A methionine sits on an exposed helix of this target, and several parts of the binder reach for it at once. The target is a KH domain-containing protein from Archaea; KH domains are best known for binding single-stranded nucleic acids. The binder is a 75-residue minibinder. Everything below, structures and binding effects alike, comes from computer models of the interface and not from experiments.

Target sequence: MKTPICELCGKTATLCSACRSKLKNGRITETDFRVATFLYQLNEGYNISGASFEHALDLGRVVLILTSGNVGLLIGKEGRVVSELSMHLGKKVRIAECSGDMKKTISDILLPVELLGINTVYTKDGECCRVRLPKAQIMRLPMDLDSLERILKSLLKKEVKLSLE

Starting binder sequence: NEKKEIIRKIVSLLLEALEKGYDILAIGGALLYILELDEVDEEIVRIINRRFQEYYMDYTVEEMEEAFKKFLENQ

Predicted starting complex, target first:
Amino acid sequence: MKTPICELCGKTATLCSACRSKLKNGRITETDFRVATFLYQLNEGYNISGASFEHALDLGRVVLILTSGNVGLLIGKEGRVVSELSMHLGKKVRIAECSGDMKKTISDILLPVELLGINTVYTKDGECCRVRLPKAQIMRLPMDLDSLERILKSLLKKEVKLSLE
Amino acid sequence: NEKKEIIRKIVSLLLEALEKGYDILAIGGALLYILELDEVDEEIVRIINRRFQEYYMDYTVEEMEEAFKKFLENQ
């Protein structure tokens, strides 16, 4: 099973020096740790040893788990695995495939709101990604706009602005 | 313009009522319809979003729409 933390940390619910450094540096989060350790626990009863996840994003109303493959293992038969994750986290859980496509990543985070488009703007402060949203749909977003901008900036390593039309 | 300024005042009053705990679902429903107005620009949308974020976890858009429709029927 592939997770952002090492196998030993996942199985023992501990943080070795390398994984602790990742947490301190922001390369993993407490949500990543909670998901990873619980998946190792679930693997004792479910056959999910082929599962993988890259990030767990706490989007307020939902936790979005990004996987690099074998999405079906994180969902499980009749959704049993994703339901166990949801009960453990106390929130709805969505599974999405990790992609190199920035537009797809942004779209998955903003569901159920469908973005109107993405524009790249180059300023003296660097590249800025302008994400256009329908203003009438903002209450359907998983969390507030300022928090979404911060999450997207951190994930994409560039400035992100949510534009409302 | 005068219409935009009036709408800003309406939004401000609705958000004040929301903070006082007055009929949270119906106020949310009213704000959903206000967001459709051309006079509601990005500044107003961000004010609504920022002040309403405390209630995102508790309510759905559908619950708010239903509550507002019921509020209108009972007036």
């Amino acid at each position: 099973m592939k997770t952002p933390i090492c196998e030993l940390c996942g199985k023992t619910a501990t943080l070795c020096s390398a994984c602790r450094s990742k947490l301190k540096n922001g390369r993993i989060t407490e949500t990543d740790f909670r998901v990873a350790t619980f998946l190792y626990q679930l693997n004792e009863g479910y056959n999910i040893s082929g599962a993988s996840f890259e990030h767990a994003l706490d989007l307020g109303r939902v936790v979005l788990i990004l996987t690099s493959g074998n999405v079906g293992l994180l969902i499980g038969k009749e959704g049993r695995v994703v339901s166990e994750l949801s009960m453990h986290l106390g929130k709805k859980v969505r599974i999405a495939e990790c992609s190199g496509d920035m537009k797809k990543t942004i779209s998955d985070i903003l569901l159920p709101v469908e973005l109107l488009g993405i524009n790249t703007v180059y300023t003296k402060d660097g590249e800025c990604c302008r994400v256009r949203l329908p203003k009438a749909q903002i209450m359907r977003l998983p969390m507030d706009l300022d928090s979404l901008e911060r999450i997207l900036k951190s994930l994409l390593k560039k400035e992100v602005k949510l534009s409302l039309e | 313009n005068e219409k935009k300024e009036i709408i800003r005042k309406i939004v401000s009053l609705l958000l004040e009522a929301l903070e006082k705990g007055y009929d949270i679902l119906a106020i949310g429903g009213a704000l959903l319809y206000i967001l459709e107005l051309d006079e509601v620009d990005e500044e107003i949308v961000r004010i609504i979003n920022r002040r309403f974020q405390e209630y995102y976890m508790d309510y759905t858009v559908e619950e708010m729409e239903e509550a507002f429709k019921k509020f209108l029927e009972n007036q």

That methionine is target M139. Around it lie nonpolar I138, basic K135 and R140, and acidic D146 and E149, with loop residues G60, R61 and D144 to the sides. A strand running from K161 to L164 offers its backbone as well as its side chains. In the starting binder, L32, L35, F52, Y56 and V61 all pack on M139, while R46 forms salt bridges with D146 and E149. The starting binder is the first baseline. Each design edits the current baseline, and replaces it only if predicted to bind better.

## Design 1: position 42

Q: The edit is E to R at position 42, in the binder's helix 3. What happens to predicted affinity?

A: It is expected to reduce affinity sharply, so the baseline stays. Binder E42 packs on target L164, in the same strand as K161. With R42 the model finds no placement it can trust, so no new contacts can be read. A likely reason is charge: the edit puts a positive group near a lysine.

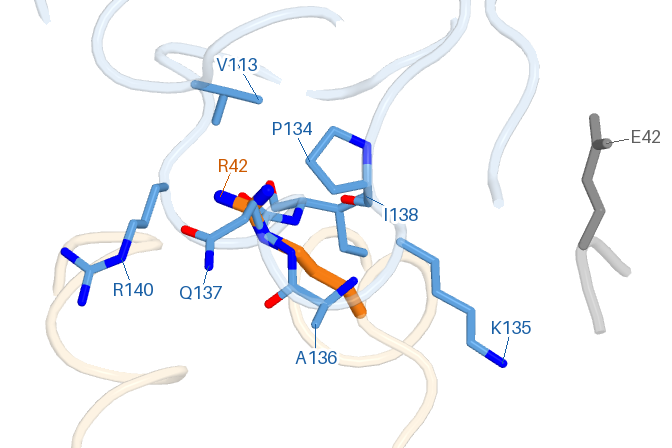
Close-up of E to R at position 42, laid onto the earlier pose, with the old side chain gray, the new one orange and target residues, including K135 and I138, blue. Dashes in these pictures mark polar contacts in a single prediction; the text follows the consensus of the predictions, so the two can differ.

## Design 2: positions 50, 56 and 57

Q: Three edits arrive together: R to L at position 50 in helix 3, and Y to W at position 56 and M to L at position 57 in the following loop. What is the combined effect?

A: Together they are expected to reduce affinity, and the baseline is unchanged. In it, R50 forms a salt bridge with target D146, Y56 packs on R61, M139 and M143 and makes a backbone hydrogen bond to R61, and M57 packs on G60 and R61. None of the new contacts can be read with confidence. Leucine has no charge or polar group to offer D146, which may contribute, but the three edits cannot be separated.

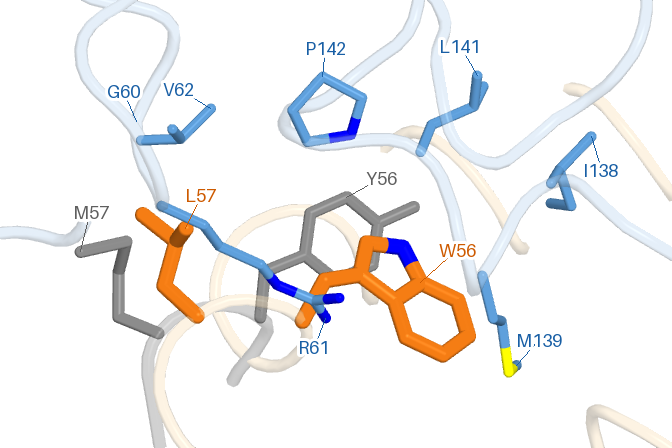
Close-up of Y to W at position 56 and M to L at position 57, laid onto the earlier pose, with target residues including G60, R61 and M139.

## Design 3: position 25

Q: The edit is L to E at position 25, in helix 2, where the side chain has no steady contact with the target. Does it matter?

A: Yes: affinity is expected to fall, and the edit is not kept. E25 has no steady target contact either. Elsewhere, binder E42 gains a salt bridge with target K161, I48 packs on M139 and Q53 packs on M143, while Y56 loses its packing on R61 and V61 its packing on M139. These mixed changes do not explain the result.

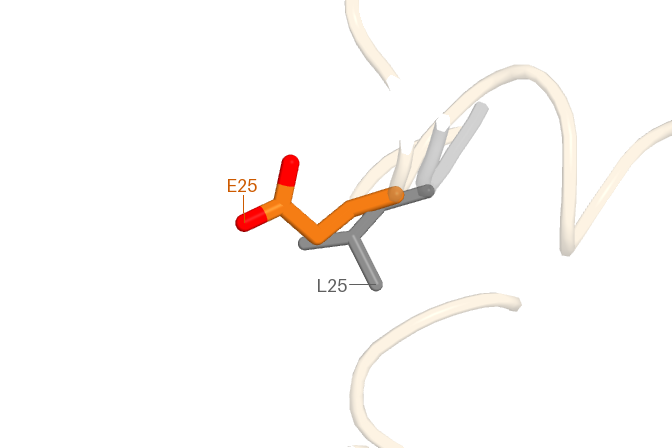
Close-up of L to E at position 25, where no target residue is close enough to be drawn.

## Design 4: positions 37, 46 and 57

Q: Now L becomes T at position 37 in a loop, R becomes E at position 46 in helix 3, and M becomes R at position 57 in another loop. How does the set compare with the baseline?

A: The set is expected to reduce affinity by a wide margin, leaving the baseline as it was. There, L37 makes a backbone hydrogen bond to target K135, M57 packs on G60 and R61, and R46 forms salt bridges with D146 and E149 and a side-chain hydrogen bond to the backbone of L162. No dependable pose emerges for the edited binder. Placing E46 opposite two acidic residues probably causes repulsion, though the other edits may share the blame.

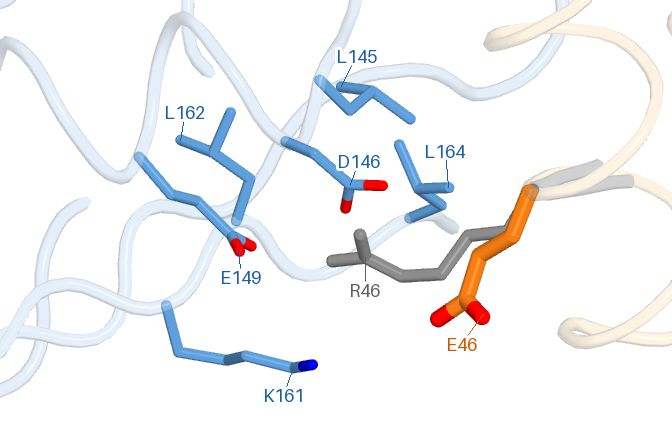
Close-up of R to E at position 46, laid onto the earlier pose, with target residues including D146, E149 and K161.

## Design 5: position 45

Q: The edit is V to A at position 45, in helix 3. What does the smaller side chain do?

A: This edit is expected to enhance affinity, and A45 joins the baseline. V45 packs on target K135, I138 and L164; A45 keeps only K135. In return, binder E42 packs on S163, N49 forms a side-chain hydrogen bond to the backbone of I138, and M64 packs on M139. Perhaps the smaller residue gives its neighbors room to settle closer to the target.

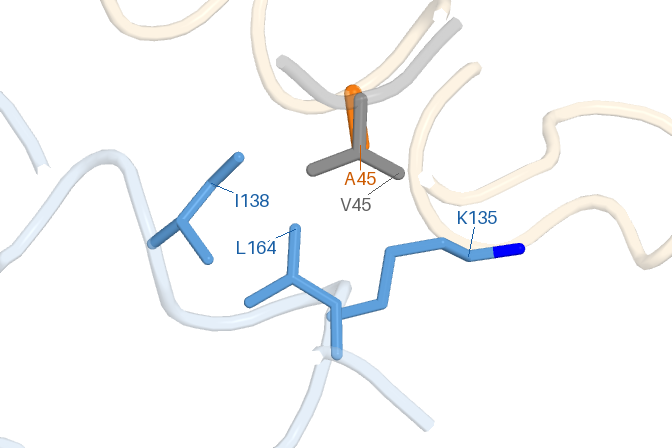
Close-up of V to A at position 45, with target residues K135, I138 and L164.

## Design 6: positions 38 and 46

Q: Two edits come as a pair: D to Q at position 38 in a loop, and R to L at position 46 in helix 3. Where does the prediction go?

A: Downward: the pair is expected to reduce affinity, and neither edit is carried forward. D38 has only a marginal contact with target K135, and Q38 has no steady one. R46 gives up its packing on L145, its salt bridges with D146 and E149 and its hydrogen bond to the backbone of L162; L46 packs on L164 instead. Losing a positive charge opposite two acids is the likelier cause, but the pair is not separated.

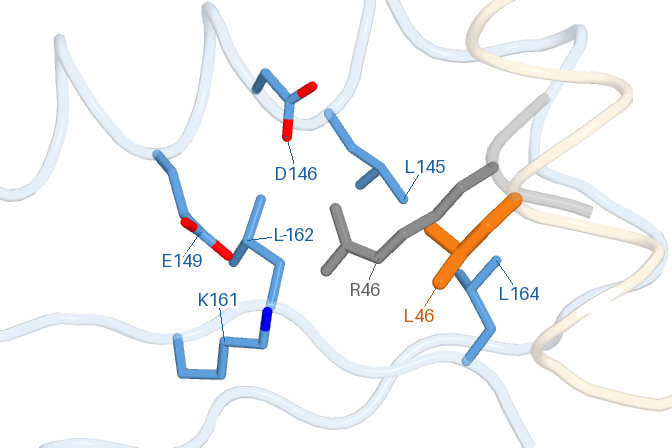
Close-up of R to L at position 46, with target residues including D146, E149 and L164.

## Design 7: position 32

Q: The edit is L to E at position 32, in helix 2. Does a charged side chain suit this spot?

A: Not according to the model, which expects it to reduce affinity; L32 remains in the baseline. L32 packs on target M139, whereas E32 forms a salt bridge with R140. Binder E65 also gains a salt bridge with R140, and E42 loses its packing on S163. The new charge pairing apparently does not repay the loss of nonpolar contact with the methionine.

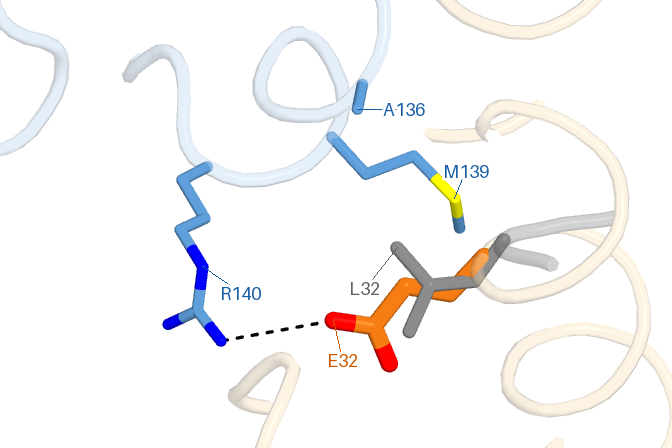
Close-up of L to E at position 32, with target residues A136, M139 and R140.

## Design 8: position 52

Q: The edit is F to M at position 52, in helix 3. Is a flexible nonpolar chain a fair exchange for an aromatic ring?

A: It is expected to enhance affinity, so M52 enters the baseline. Both side chains pack on target M139. The design even loses two contacts elsewhere: binder N49's hydrogen bond to the backbone of I138 and M64's packing on M139. The contacts therefore do not account for the gain, though a flexible methionine may fit against another methionine more easily than a rigid ring.

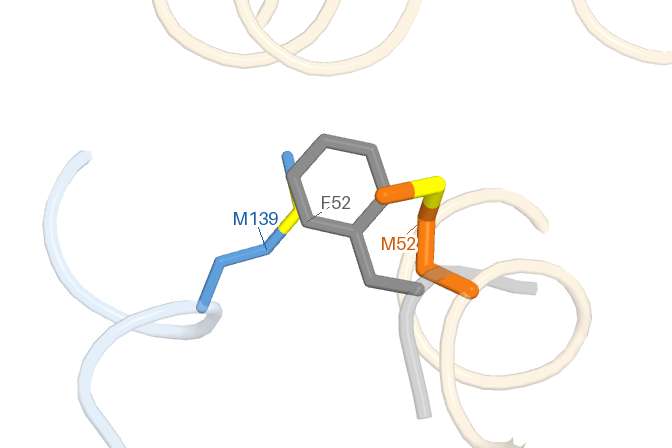
Close-up of F to M at position 52, with target residue M139.

## Design 9: position 42

Q: The edit is E to I at position 42, in helix 3. What does a nonpolar side chain do here?

A: A large loss of affinity is expected, and E42 stays. In the baseline it packs on target S163 and L164; with I42 the model offers no reliable pose. Isoleucine is nonpolar enough for L164, so the missing negative charge, in a strand region that includes K161, is a plausible reason.

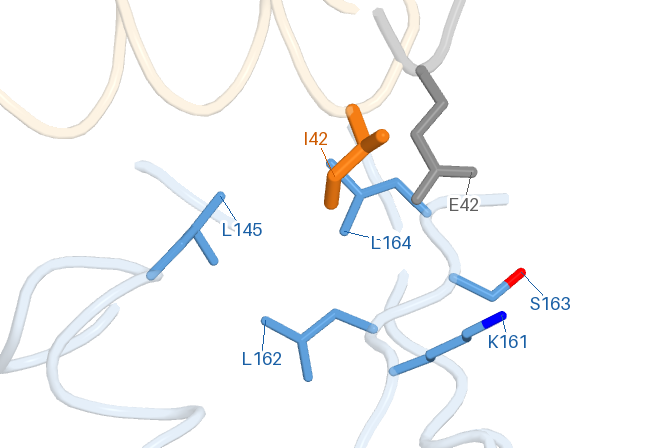
Close-up of E to I at position 42, with target residues including K161, S163 and L164.

## Design 10: positions 42, 50 and 53

Q: Three helix 3 edits are combined: E to D at position 42, R to N at position 50, and Q to I at position 53. What is their joint effect?

A: As a set, they are expected to reduce affinity, and the baseline holds. D42 keeps packing on target L164 but not S163. N50 replaces a salt bridge with D146 by a hydrogen bond to it. I53 packs on M139 and M143 as well as on D144, where Q53 packs on D144 alone. Binder L35 loses a backbone hydrogen bond to K135. The weaker, uncharged link to D146 may cost something, but no edit is isolated.

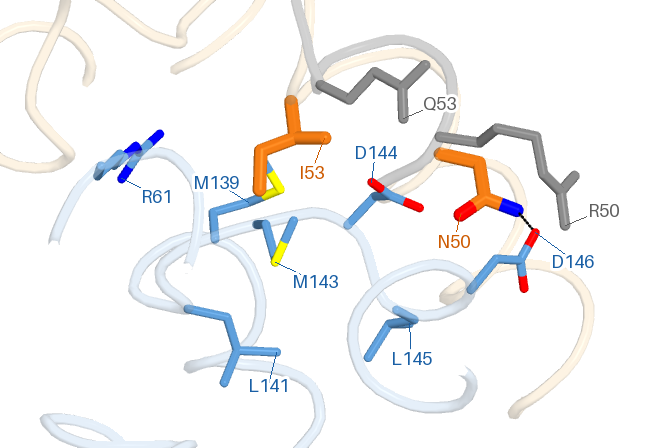
Close-up of Q to I at position 53 and R to N at position 50, with target residues including M139, D144 and D146.

## Design 11: position 42

Q: The edit is E to S at position 42, in helix 3. Can a small polar side chain do the job?

A: Affinity is expected to drop steeply, and the edit is set aside. E42 packs on target S163 and L164; S42 has only a glancing contact with L164, and the whole binder shifts on the target. Serine is both shorter and uncharged, which probably leaves this spot poorly filled.

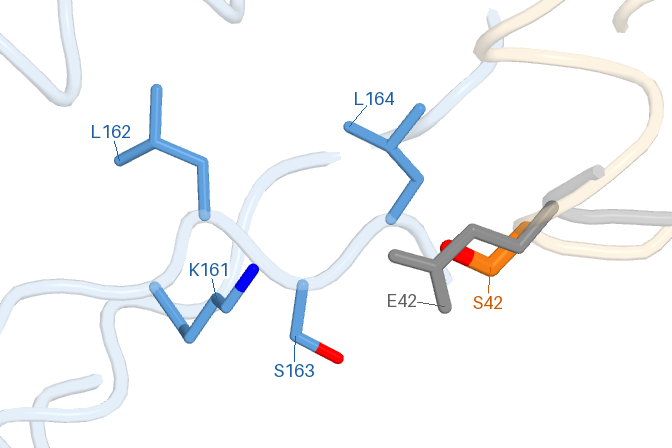
Close-up of E to S at position 42, with target residues K161, L162, S163 and L164.

## Design 12: position 53

Q: The edit is Q to R at position 53, in helix 3. How much is a positive charge worth here?

A: Little, it seems: affinity is expected to stay about the same, and Q53 is retained. Both side chains pack on target D144, and R53 adds a salt bridge with it. Binder E42 and Y56 gain side-chain hydrogen bonds to the backbones of L164 and I138, while M57 loses its packing on R61. The cost of stripping water from charged groups may offset the new attraction.

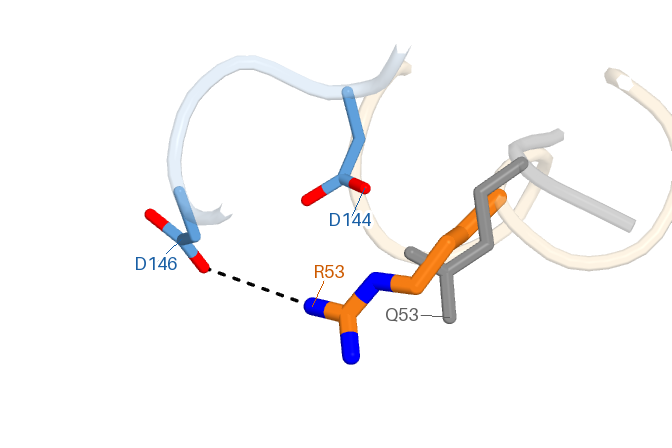
Close-up of Q to R at position 53, with target residues D144 and D146.

## Design 13: positions 49, 50 and 56

Q: Three edits come together: N to Q at position 49 and R to N at position 50 in helix 3, and Y to F at position 56 in the loop. What do they do jointly?

A: The trio is expected to enhance affinity, and all three edits become part of the baseline. N49 forms a side-chain hydrogen bond to the backbone of target L145; Q49 reaches the backbones of I138, M143 and L145. N50 loses the salt bridge with D146 and only grazes D144. Y56 has a backbone hydrogen bond to R61, while F56 packs on R61 and M139. The longer amide of Q49 may help most, but the edits are not tested apart.

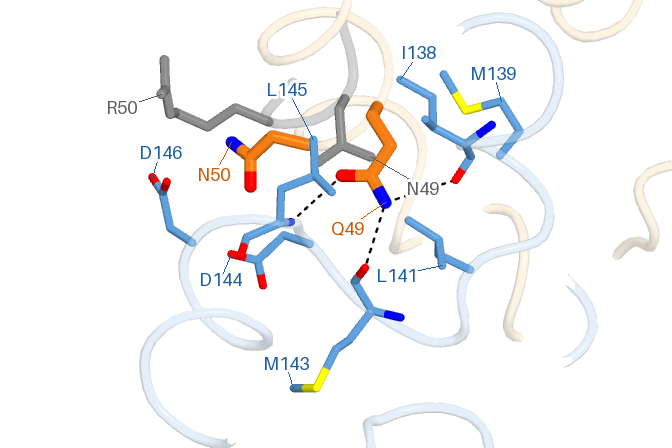
Close-up of N to Q at position 49 and R to N at position 50, with target residues including I138, M143, L145 and D146.

## Design 14: positions 40, 48 and 56

Q: V becomes W at position 40 in a loop, I becomes W at position 48 in helix 3, and F becomes K at position 56 in a loop. What is the outcome?

A: The three edits are expected to reduce affinity severely, so none is adopted. In the baseline, V40 makes a backbone hydrogen bond to target K135, I48 packs on M139, and F56 packs on R61 and M139. The model gives no credible pose for the replacements. K56 would bring a positive charge toward R61, one possible reason among three edits.

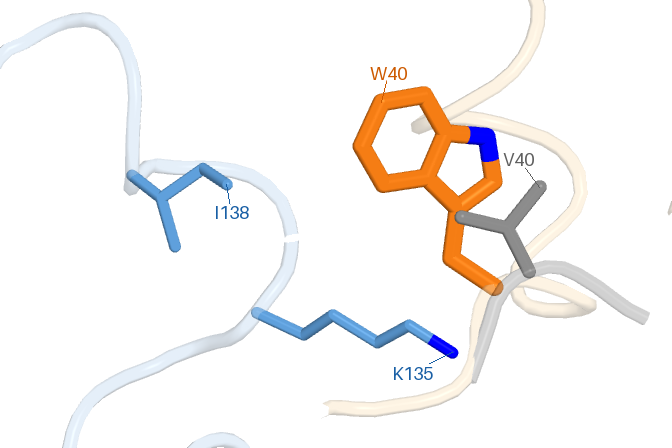
Close-up of V to W at position 40, with target residues K135 and I138.

## Design 15: positions 42 and 53

Q: Two helix 3 edits form a pair: E to D at position 42 and Q to I at position 53. How do they fare on the present baseline?

A: They are expected to enhance affinity, and both are carried forward. D42 still packs on target L164 and adds a side-chain hydrogen bond to its backbone. I53 packs on M139, M143 and D144, where Q53 packs on the last two. Binder F56 gains a backbone hydrogen bond to R61, while L35 loses its packing on M139. Nonpolar I53 meeting two methionines is a sensible partial explanation. The same two edits also appear in design 10, alongside N50 but with N49 and Y56, so their effect seems to depend on the surrounding residues.

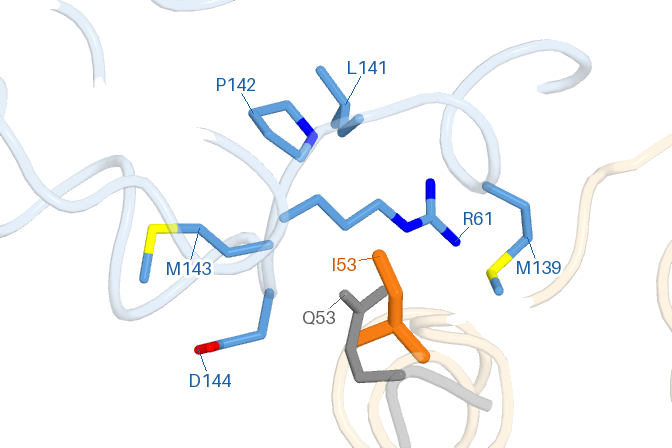
Close-up of Q to I at position 53, with target residues including M139, M143 and D144.

## Design 16: positions 40 and 49

Q: The pair is V to Q at position 40 in a loop and Q to W at position 49 in helix 3. What follows?

A: A severe loss of affinity is expected, and the baseline does not move. V40 makes a backbone hydrogen bond to target K135. Q49 hydrogen-bonds through its side chain to the backbones of I138, M143 and L145 and packs on I138, M139, D144 and L145. No trustworthy pose replaces these. Tryptophan is bulky and lacks glutamine's amide, which may be the main problem, though Q40 is not ruled out.

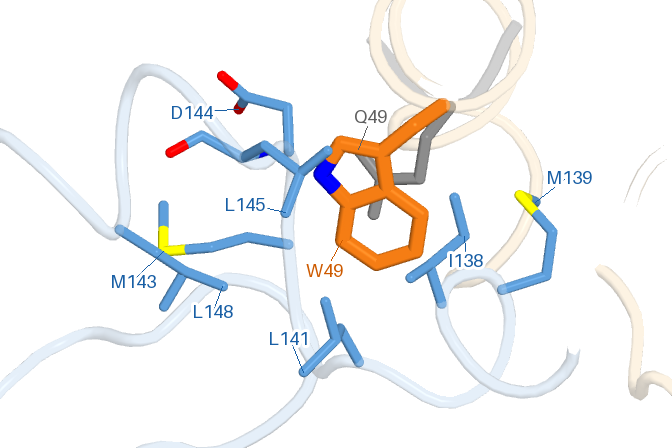
Close-up of Q to W at position 49, laid onto the earlier pose, with target residues including I138, M143 and L145.

## Design 17: positions 32 and 57

Q: L becomes E at position 32 in helix 2, and M becomes Q at position 57 in a loop. What does the pair do?

A: It is expected to reduce affinity greatly, and the baseline stands. E32 still packs on target M139, as L32 does, but Q57 only brushes R61, where M57 packs on both G60 and R61. Binder I53 also loses its packing on M139. Both edits swap a nonpolar side chain for a polar or charged one, which probably weakens the nonpolar contact, though their shares are unknown.

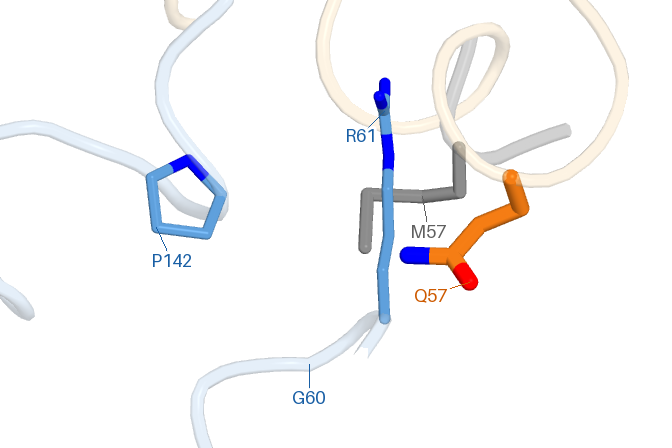
Close-up of M to Q at position 57, with target residues G60, R61 and P142.

## The overall best

Q: Which design ranks highest, and how does it compare with the start?

A: Design 15 does. It combines D42, A45, Q49, N50, M52, I53 and F56, and is expected to enhance affinity greatly over the starting binder.

Final binder sequence: NEKKEIIRKIVSLLLEALEKGYDILAIGGALLYILELDEVDDEIARIIQNRMIEYFMDYTVEEMEEAFKKFLENQ

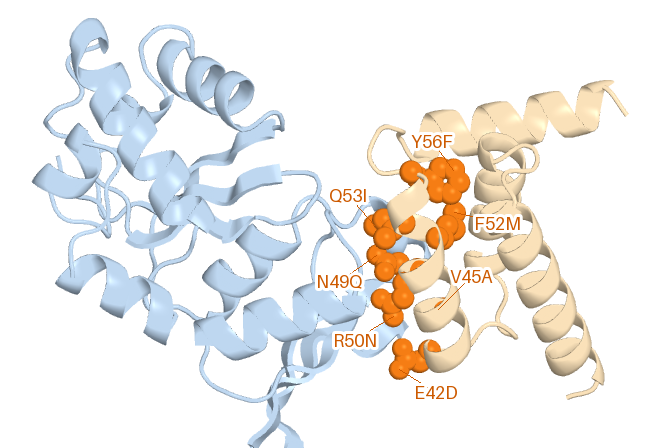
The whole final complex, with the target pale blue, the binder pale orange and the side chains that differ from the start shown as orange spheres.

## What this target wants from a binder

Q: Which binder positions carry the interface, what does each need, and what is best avoided?

A: The predictions favor nonpolar side chains around target M139: L32, M52, I53 and V61 all pack on it in the final design. A charge at position 32 is predicted to hurt on its own. At position 53, isoleucine belongs to the best design, while arginine makes no real difference.

Position 42 favors an acid. Arginine, isoleucine and serine are each predicted to cost a great deal there, while aspartate does well in design 15 but not in design 10's combination. Position 46 favors arginine, which faces D146 and E149; glutamate and leucine both lose there, though always alongside other edits.

Position 45 favors a small side chain, as alanine shows on its own. Position 49 favors glutamine, which hydrogen-bonds to exposed backbone, and position 50 accepts asparagine, which in the final design hydrogen-bonds to D146. Support for both comes from combined edits, as it does for F56.

M57 packs on G60 and R61, and leucine, arginine and glutamine there all appear in losing combinations. L37 and V40 reach K135 through their backbones, and every edit tried at either also sits in a losing combination, so keeping them is the cautious choice. What to avoid, then, is charge against the methionine, lost or reversed charge at positions 42 and 46, and bulk where a compact or hydrogen-bonding side chain already fits.